# Editing a minibinder against lysozyme, side chain by side chain

The target is lysozyme.

Target sequence: MSNWVLKSSDPNLLSDIKLYEGTISYQSKLGYYKDNKFWTYKDSLGYPTIGYGHLLTEGENFKTGLTESQANELLAKDLASKVADAKSLYEQYNMTGGIELQKVLTQMVFQMGKGKVSQFKNTLSCMGRGDYKGAAAGMRNSAWYKQTTSRAEKLAKIVESL

Starting minibinder: MLTEDEAYQMGLASLKVVIDAIKKGGLSPEDRAKIIDTLGAVAQRALDTNLYEMRRKRLMRGIEDSAKAIKGKVDEKKYENVMKALEELKKQ

The predicted pose of the binder on its target:
Amino acid sequence: MSNWVLKSSDPNLLSDIKLYEGTISYQSKLGYYKDNKFWTYKDSLGYPTIGYGHLLTEGENFKTGLTESQANELLAKDLASKVADAKSLYEQYNMTGGIELQKVLTQMVFQMGKGKVSQFKNTLSCMGRGDYKGAAAGMRNSAWYKQTTSRAEKLAKIVESL
Amino acid sequence: MLTEDEAYQMGLASLKVVIDAIKKGGLSPEDRAKIIDTLGAVAQRALDTNLYEMRRKRLMRGIEDSAKAIKGKVDEKKYENVMKALEELKKQ
Repeated sequence: MSNWVLKSSDPNLLSDIKLYEGTISYQSKLGYYKDNKFWTYKDSLGYPTIGYGHLLTEGENFKTGLTESQANELLAKDLASKVADAKSLYEQYNMTGGIELQKVLTQMVFQMGKGKVSQFKNTLSCMGRGDYKGAAAGMRNSAWYKQTTSRAEKLAKIVESL
Repeated sequence: MLTEDEAYQMGLASLKVVIDAIKKGGLSPEDRAKIIDTLGAVAQRALDTNLYEMRRKRLMRGIEDSAKAIKGKVDEKKYENVMKALEELKKQ
């Protein structure tokens, strides 16, 4: 029924998220990636973490580390609920936009959460009727844009070009 | 207005101090009162900032664990307000 095609395993979606959570090059410098694996480390607050920002839950262990493929799978699992949240908003507003719009909407959910993205009613309505210049204007006129201007402008530029 | 990264880094710094103080032990009633006020302030700033999801989760875990560590030894209303803010953060 929906034109939604984006999966949480989409490599371009994952690539964008990795810039926020720390690339392999960055993690290698900190000793969290070595011998071609990610290893458990303690984050800034002392919580055990692995891969791309995965906070270990009770009972989890990764004694043998994660390969890059395994870390990508874990990130995709961690993002599945956010992709589903973005799909829910997409369907609520009867959007028909392709994968580039779907990735933008999903990244907005990653950055703010579904609850705050749902407050962009005029912007989401613009997306639903294909008024992409109006949607981009709404994105630029937001507290989110002011707080994360570089990241939000990258997304607004994509939207206005649709 | 603080950027998302500035707000996040301030929250991390505050929580690290709180977590270290709890770990060290020997907290006076005054120390616990300062801690619960700090937890409230960090939670409120997180509510007022469009934090990245994984950053928000990290702060929430730090706030919740710290609040629970001093539960029953601080103003109950302030404890309840911190827990209410955590529920609001979870809904985002």

All structures and binding effects described here were computed, and none were measured.

## 1. Met1 to His and Ile19 to Leu

The first design changed the binder's Met1 to His and Ile19 to Leu, and the calculation had no real preference for it over the start. Met1 had rested against the target's Gln147, whereas histidine found no lasting partner. In the binder's first helix, Leu19 kept isoleucine's contact with target Leu45 and also reached Tyr47. Elsewhere, binder Glu4 lost its salt bridge to target Arg151. Gains and losses may have cancelled, and the starting sequence remained the working design.

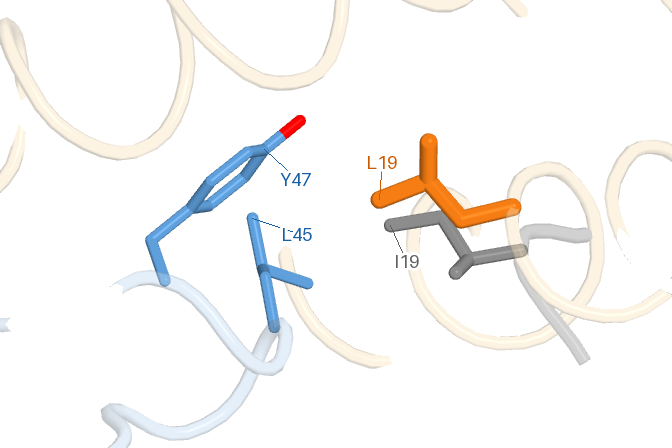
Ile19 to Leu beside target Leu45 and Tyr47, with the old side chain in gray, the new one in orange and target residues in blue. Dashes in these pictures mark polar contacts in a single prediction; a bond that most other predictions lack is treated as absent in the text.

## 2. Thr3 to Gly

Changing Thr3 to Gly, in the binder's opening loop, was expected to help binding. Both residues only grazed target Gln147, so the local contacts did not explain the gain. Removing a branched side chain may have let the loop settle differently. This became the working design.

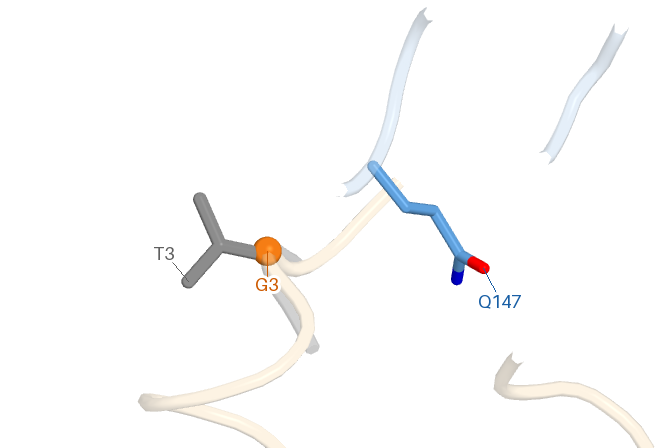
Thr3 to Gly near target Gln147.

## 3. Met54 to Phe

The calculation favored Met54 to Phe, in the binder's third helix. Methionine had lain against the target's Glu21, Asp78 and Leu79. Phenylalanine kept Glu21 and Leu79, gave up Asp78, and reached Ile17, Gly53 and Leu75. A broad, rigid ring probably filled this partly hydrophobic pocket better than a slender, flexible chain. The edit was carried forward.

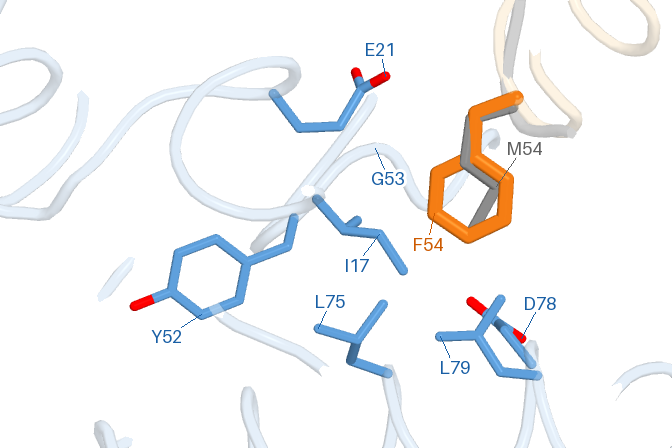
Met54 to Phe among target Ile17, Glu21, Tyr52, Gly53, Leu75, Asp78 and Leu79.

## 4. Leu2 to Ile and Arg56 to Tyr

Together, Leu2 to Ile and Arg56 to Tyr were expected to hurt binding badly. Position 2, in the opening loop, brushed target Gln147 before and after. In the third helix, Arg56 had placed a positive charge near the target's Lys82, and tyrosine removed that repulsion while making little contact itself. Binder Leu12 also slipped away from target Ser44. These modest changes did not account for so large a drop, and neither edit could be singled out. Both were discarded.

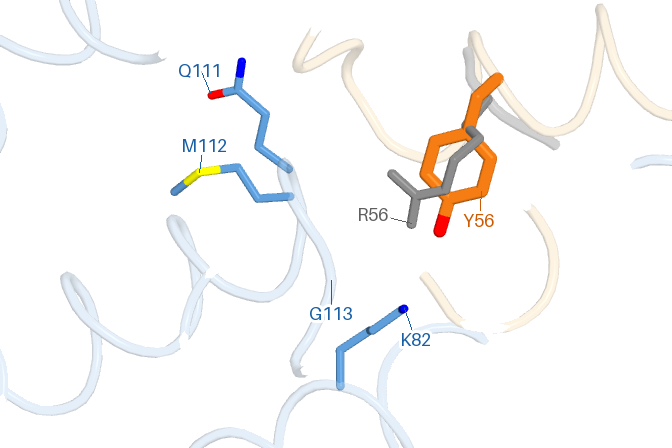
Arg56 to Tyr near target Lys82, Gln111, Met112 and Gly113.

## 5. Leu15 to Ser

Leu15 to Ser, in the first helix, was disfavored by the calculation. Leucine had nestled against Leu45, which sits on a target loop. Serine still touched it, but a small polar group probably covered that greasy side chain less well. The working design kept Leu15.

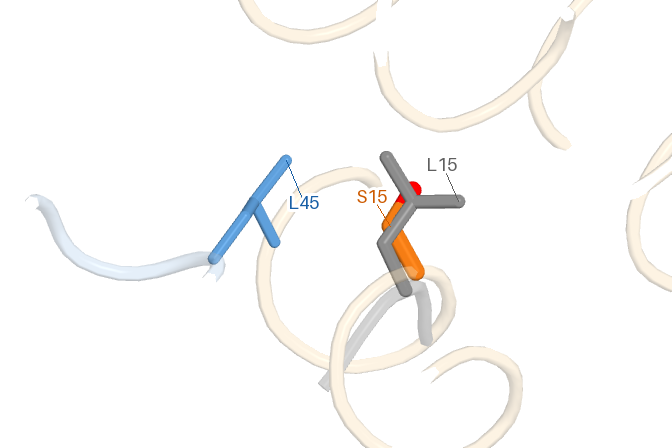
Leu15 to Ser beside target Leu45.

## 6. Asn50 to Met

A large loss in predicted binding followed Asn50 to Met, in the loop between the binder's second and third helices. Asparagine had sat against target Met112 and Trp144, with hydrogen bonds to Gln147 that included one through the backbone. Methionine kept none of this and merely skimmed target Lys116. Binder Leu47 and Thr49 also lost their backbone hydrogen bonds to Lys116. A longer, nonpolar side chain seemed to have dislodged the loop, and the edit was dropped.

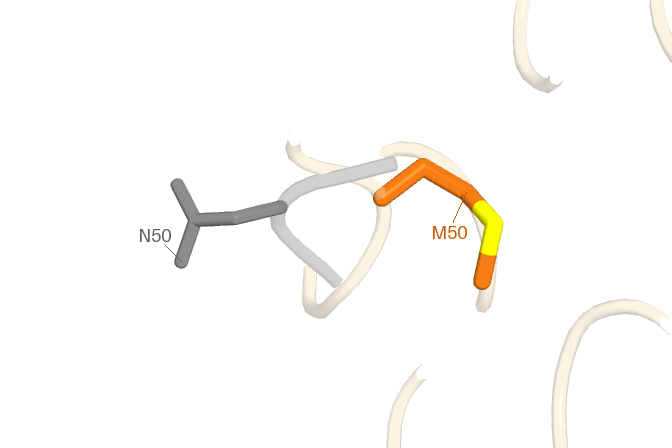
Asn50 to Met, with the old binder laid onto the new pose.

## 7. Asn50 to Ser and Tyr52 to Ser

The next design combined Asn50 to Ser with Tyr52 to Ser in that same loop, and it was favored by the calculation. Ser50 let go of target Met112 but preserved the contact with Trp144 and the hydrogen bonds to Gln147.

Binder Tyr52 had spread across target Ile17, Tyr20, Phe110, Gln111 and Arg151. Ser52 stayed against Phe110, hydrogen-bonded to Glu21 and made a backbone-to-backbone hydrogen bond with Gln111. Nearby, binder Phe54 traded target Leu79 for Asp78 and Phe110, while binder Arg58 lost a salt bridge to Glu21 and gained a hydrogen bond to target Thr49.

Small polar residues may have let the loop seat more snugly, though the credit belonged to the pair. Both entered the working design.

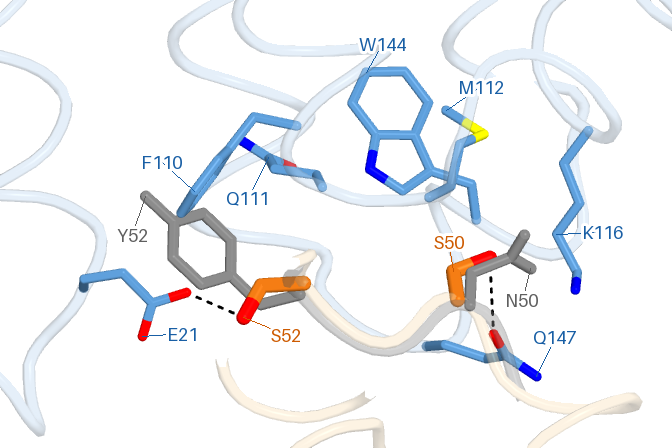
Asn50 to Ser and Tyr52 to Ser with target Glu21, Phe110, Gln111, Met112, Lys116, Trp144 and Gln147.

## 8. Ala21 to Lys

Ala21 to Lys left predicted binding essentially unchanged. Neither side chain at this first-helix position made sustained contact with lysozyme, so the added charge apparently had nothing to act on. Alanine stayed.

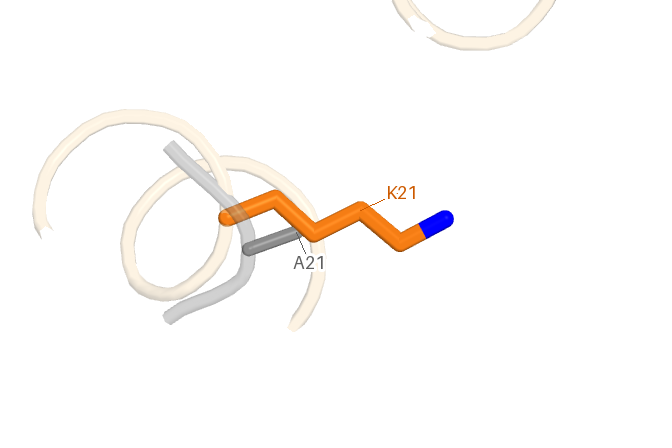
Ala21 to Lys on the binder.

## 9. Leu12 to Met and Lys16 to Leu

The calculation disfavored the pairing of Leu12 to Met and Lys16 to Leu, both in the first helix. Methionine took over the contact with target Leu45, and Leu16 settled against it too, where lysine had only brushed Ser44 and Leu45. However, binder Arg58 lost its hydrogen bond to target Thr49, and binder Arg61 lost its backbone hydrogen bond to Tyr47. The extra hydrophobic contact may have come at the expense of the third helix's fit. Neither edit was kept.

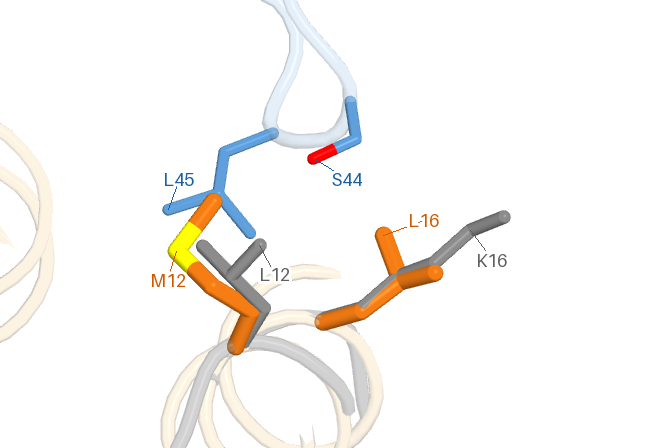
Leu12 to Met and Lys16 to Leu beside target Ser44 and Leu45.

## 10. Ile19 to Val and Arg58 to Ile

Ile19 to Val with Arg58 to Ile was strongly disfavored. The shorter valine scarcely reached target Leu45. From the third helix, Arg58 had formed a salt bridge with the target's Asp43 and hydrogen bonds with Thr49 and the Gly53 backbone. Isoleucine, with no charge or side-chain donors, could replace none of these. Binder Arg61 also loosened its hold on target Tyr47 and Leu55. Losing the arginine was a plausible cause, but it was not tested alone. The working design stood.

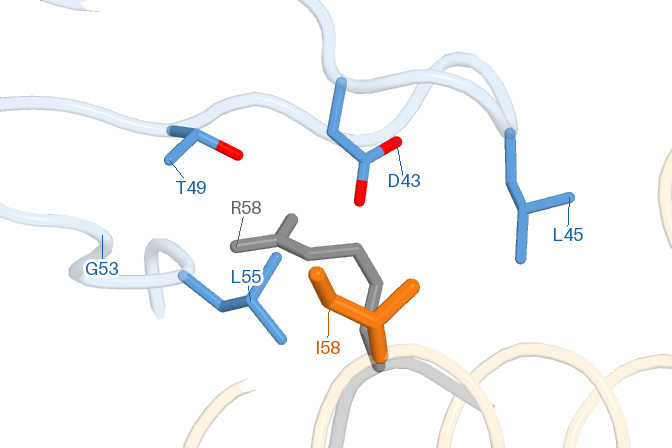
Arg58 to Ile near target Asp43, Leu45, Thr49, Gly53 and Leu55.

## 11. Gly3 to Glu

With Gly3 to Glu, the calculation showed little difference. Glutamate leaned on target Gln147 and made a backbone hydrogen bond that glycine had lacked. Binder Asp5 gained a salt bridge to target Arg151, while binder Met1 left Gln147. Since glutamate did about as well as glycine, the earlier gain perhaps came from removing threonine more than from glycine's flexibility. Gly3 was retained.

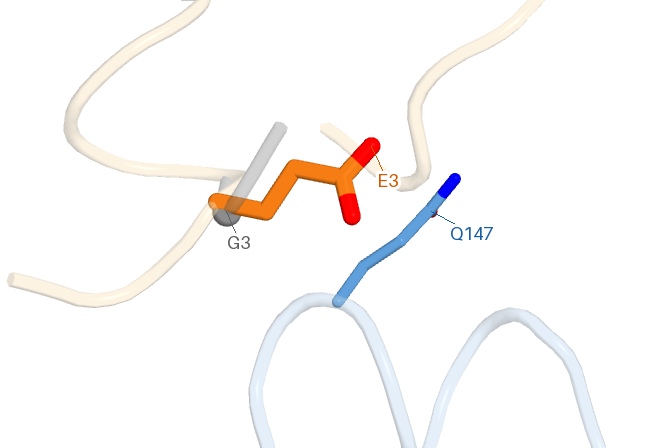
Gly3 to Glu beside target Gln147.

## 12. Leu15 to Phe

Leu15 to Phe was expected to hurt considerably. The ring still met target Leu45, but binder Arg58 no longer lay against target Asp43, and binder Arg61 lost its backbone hydrogen bond to Tyr47. Given the serine result, this position seemed to need the right size as well as hydrophobicity. Leucine remained in place.

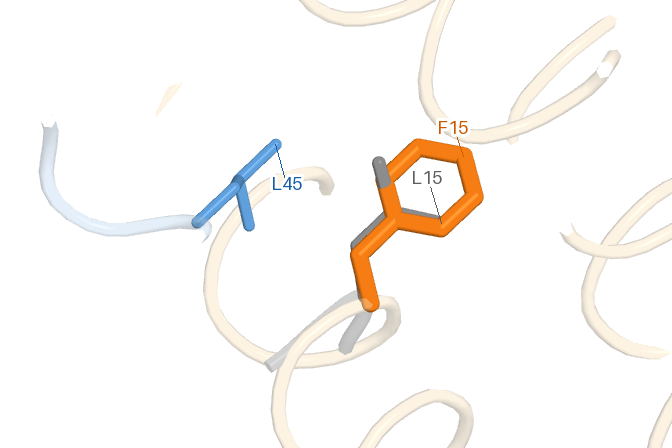
Leu15 to Phe beside target Leu45.

## 13. Leu15 to Gly

The calculation also came down heavily against Leu15 to Gly. It could not place this binder reliably, so no new contacts could be read. Glycine removes the side chain that met target Leu45 and tends to destabilize helices, and either effect could have contributed. The edit was set aside.

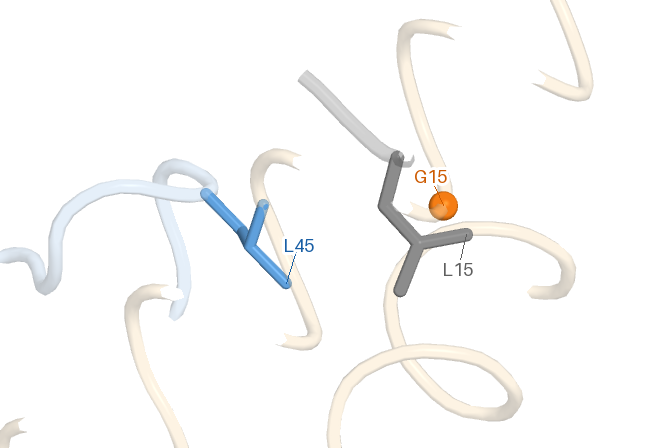
Leu15 to Gly near target Leu45, with the variant laid onto the earlier design's pose.

## 14. Arg56 to Met

Arg56 to Met was expected neither to help nor to hurt. It removed the positive charge near target Lys82 without establishing a contact of its own, suggesting that the repulsion had cost little. It also hinted that the drop in design 4 came from tyrosine, Ile2 or their combination, rather than from losing arginine. The working design kept Arg56.

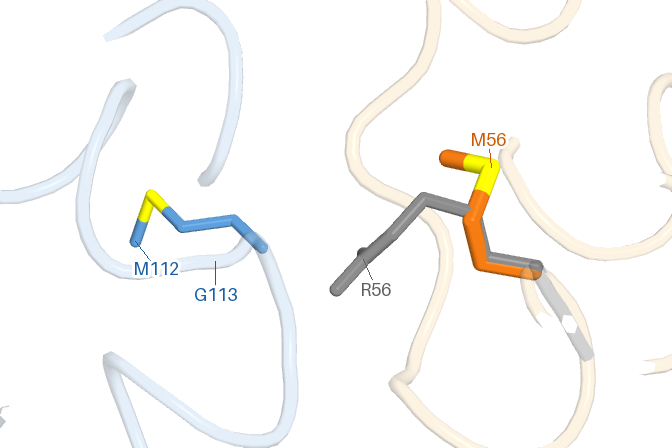
Arg56 to Met near target Met112 and Gly113.

## 15. Met1 to Val

The calculation was indifferent to Met1 to Val. Valine rested on target Lys146 in place of Gln147, apparently an even trade at the tip of the chain. Binder Arg61 again lost its backbone hydrogen bond to target Tyr47. That also happened in the neutral design 14, so this bond alone was unlikely to explain the earlier drops. Met1 stayed.

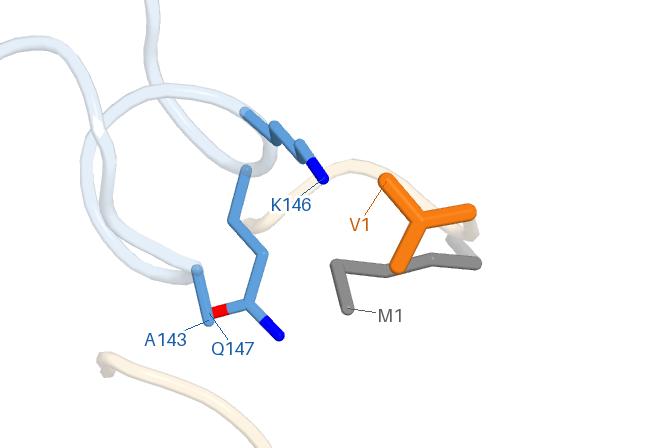
Met1 to Val near target Ala143, Lys146 and Gln147.

## What this lysozyme wants from a binder

Design 7 was the best overall, carrying Thr3 to Gly, Met54 to Phe, Asn50 to Ser and Tyr52 to Ser. Its interface was modelled with confidence, and its predicted binding was far better than the start's.

Final minibinder: MLGEDEAYQMGLASLKVVIDAIKKGGLSPEDRAKIIDTLGAVAQRALDTSLSEFRRKRLMRGIEDSAKAIKGKVDEKKYENVMKALEELKKQ

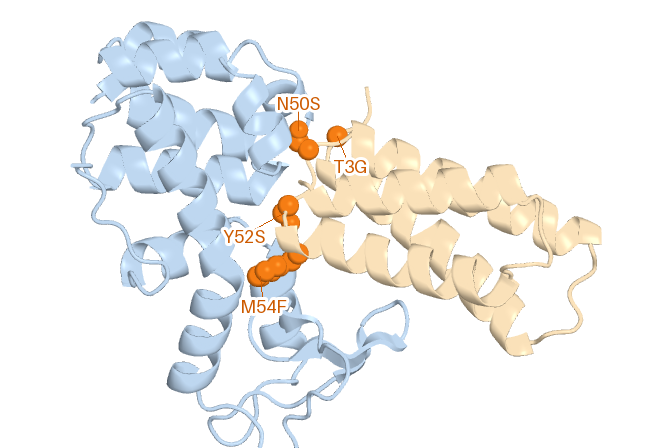
The final complex, with the target in pale blue, the binder in pale orange and side chains that differ from the start as orange spheres.

The predictions favored medium-sized aliphatic residues around target Leu45, supplied by binder Leu12, Leu15 and Ile19. At position 15, leucine beat both smaller and bulkier replacements. Binder position 54 preferred an aromatic ring, which ended up against target Gly53, Leu75, Asp78 and Phe110. In the loop before it, the calculation favored small polar residues at 50 and 52 as a pair, hydrogen-bonding to target Gln147, Glu21 and Gln111.

Charged residues on the third helix completed the modelled interface. Binder Arg58 paired with target Asp43 and binder Glu53 with Lys82, while binder Arg61 and Asp65 held target Tyr47, although none was edited alone. Binder positions 1, 3, 21 and 56 each tolerated an alternative.

The predictions argued against serine, glycine or phenylalanine at 15, methionine at 50 and threonine at 3. They also disfavored three combinations: Ile2 with Tyr56, Met12 with Leu16, and Val19 with Ile58.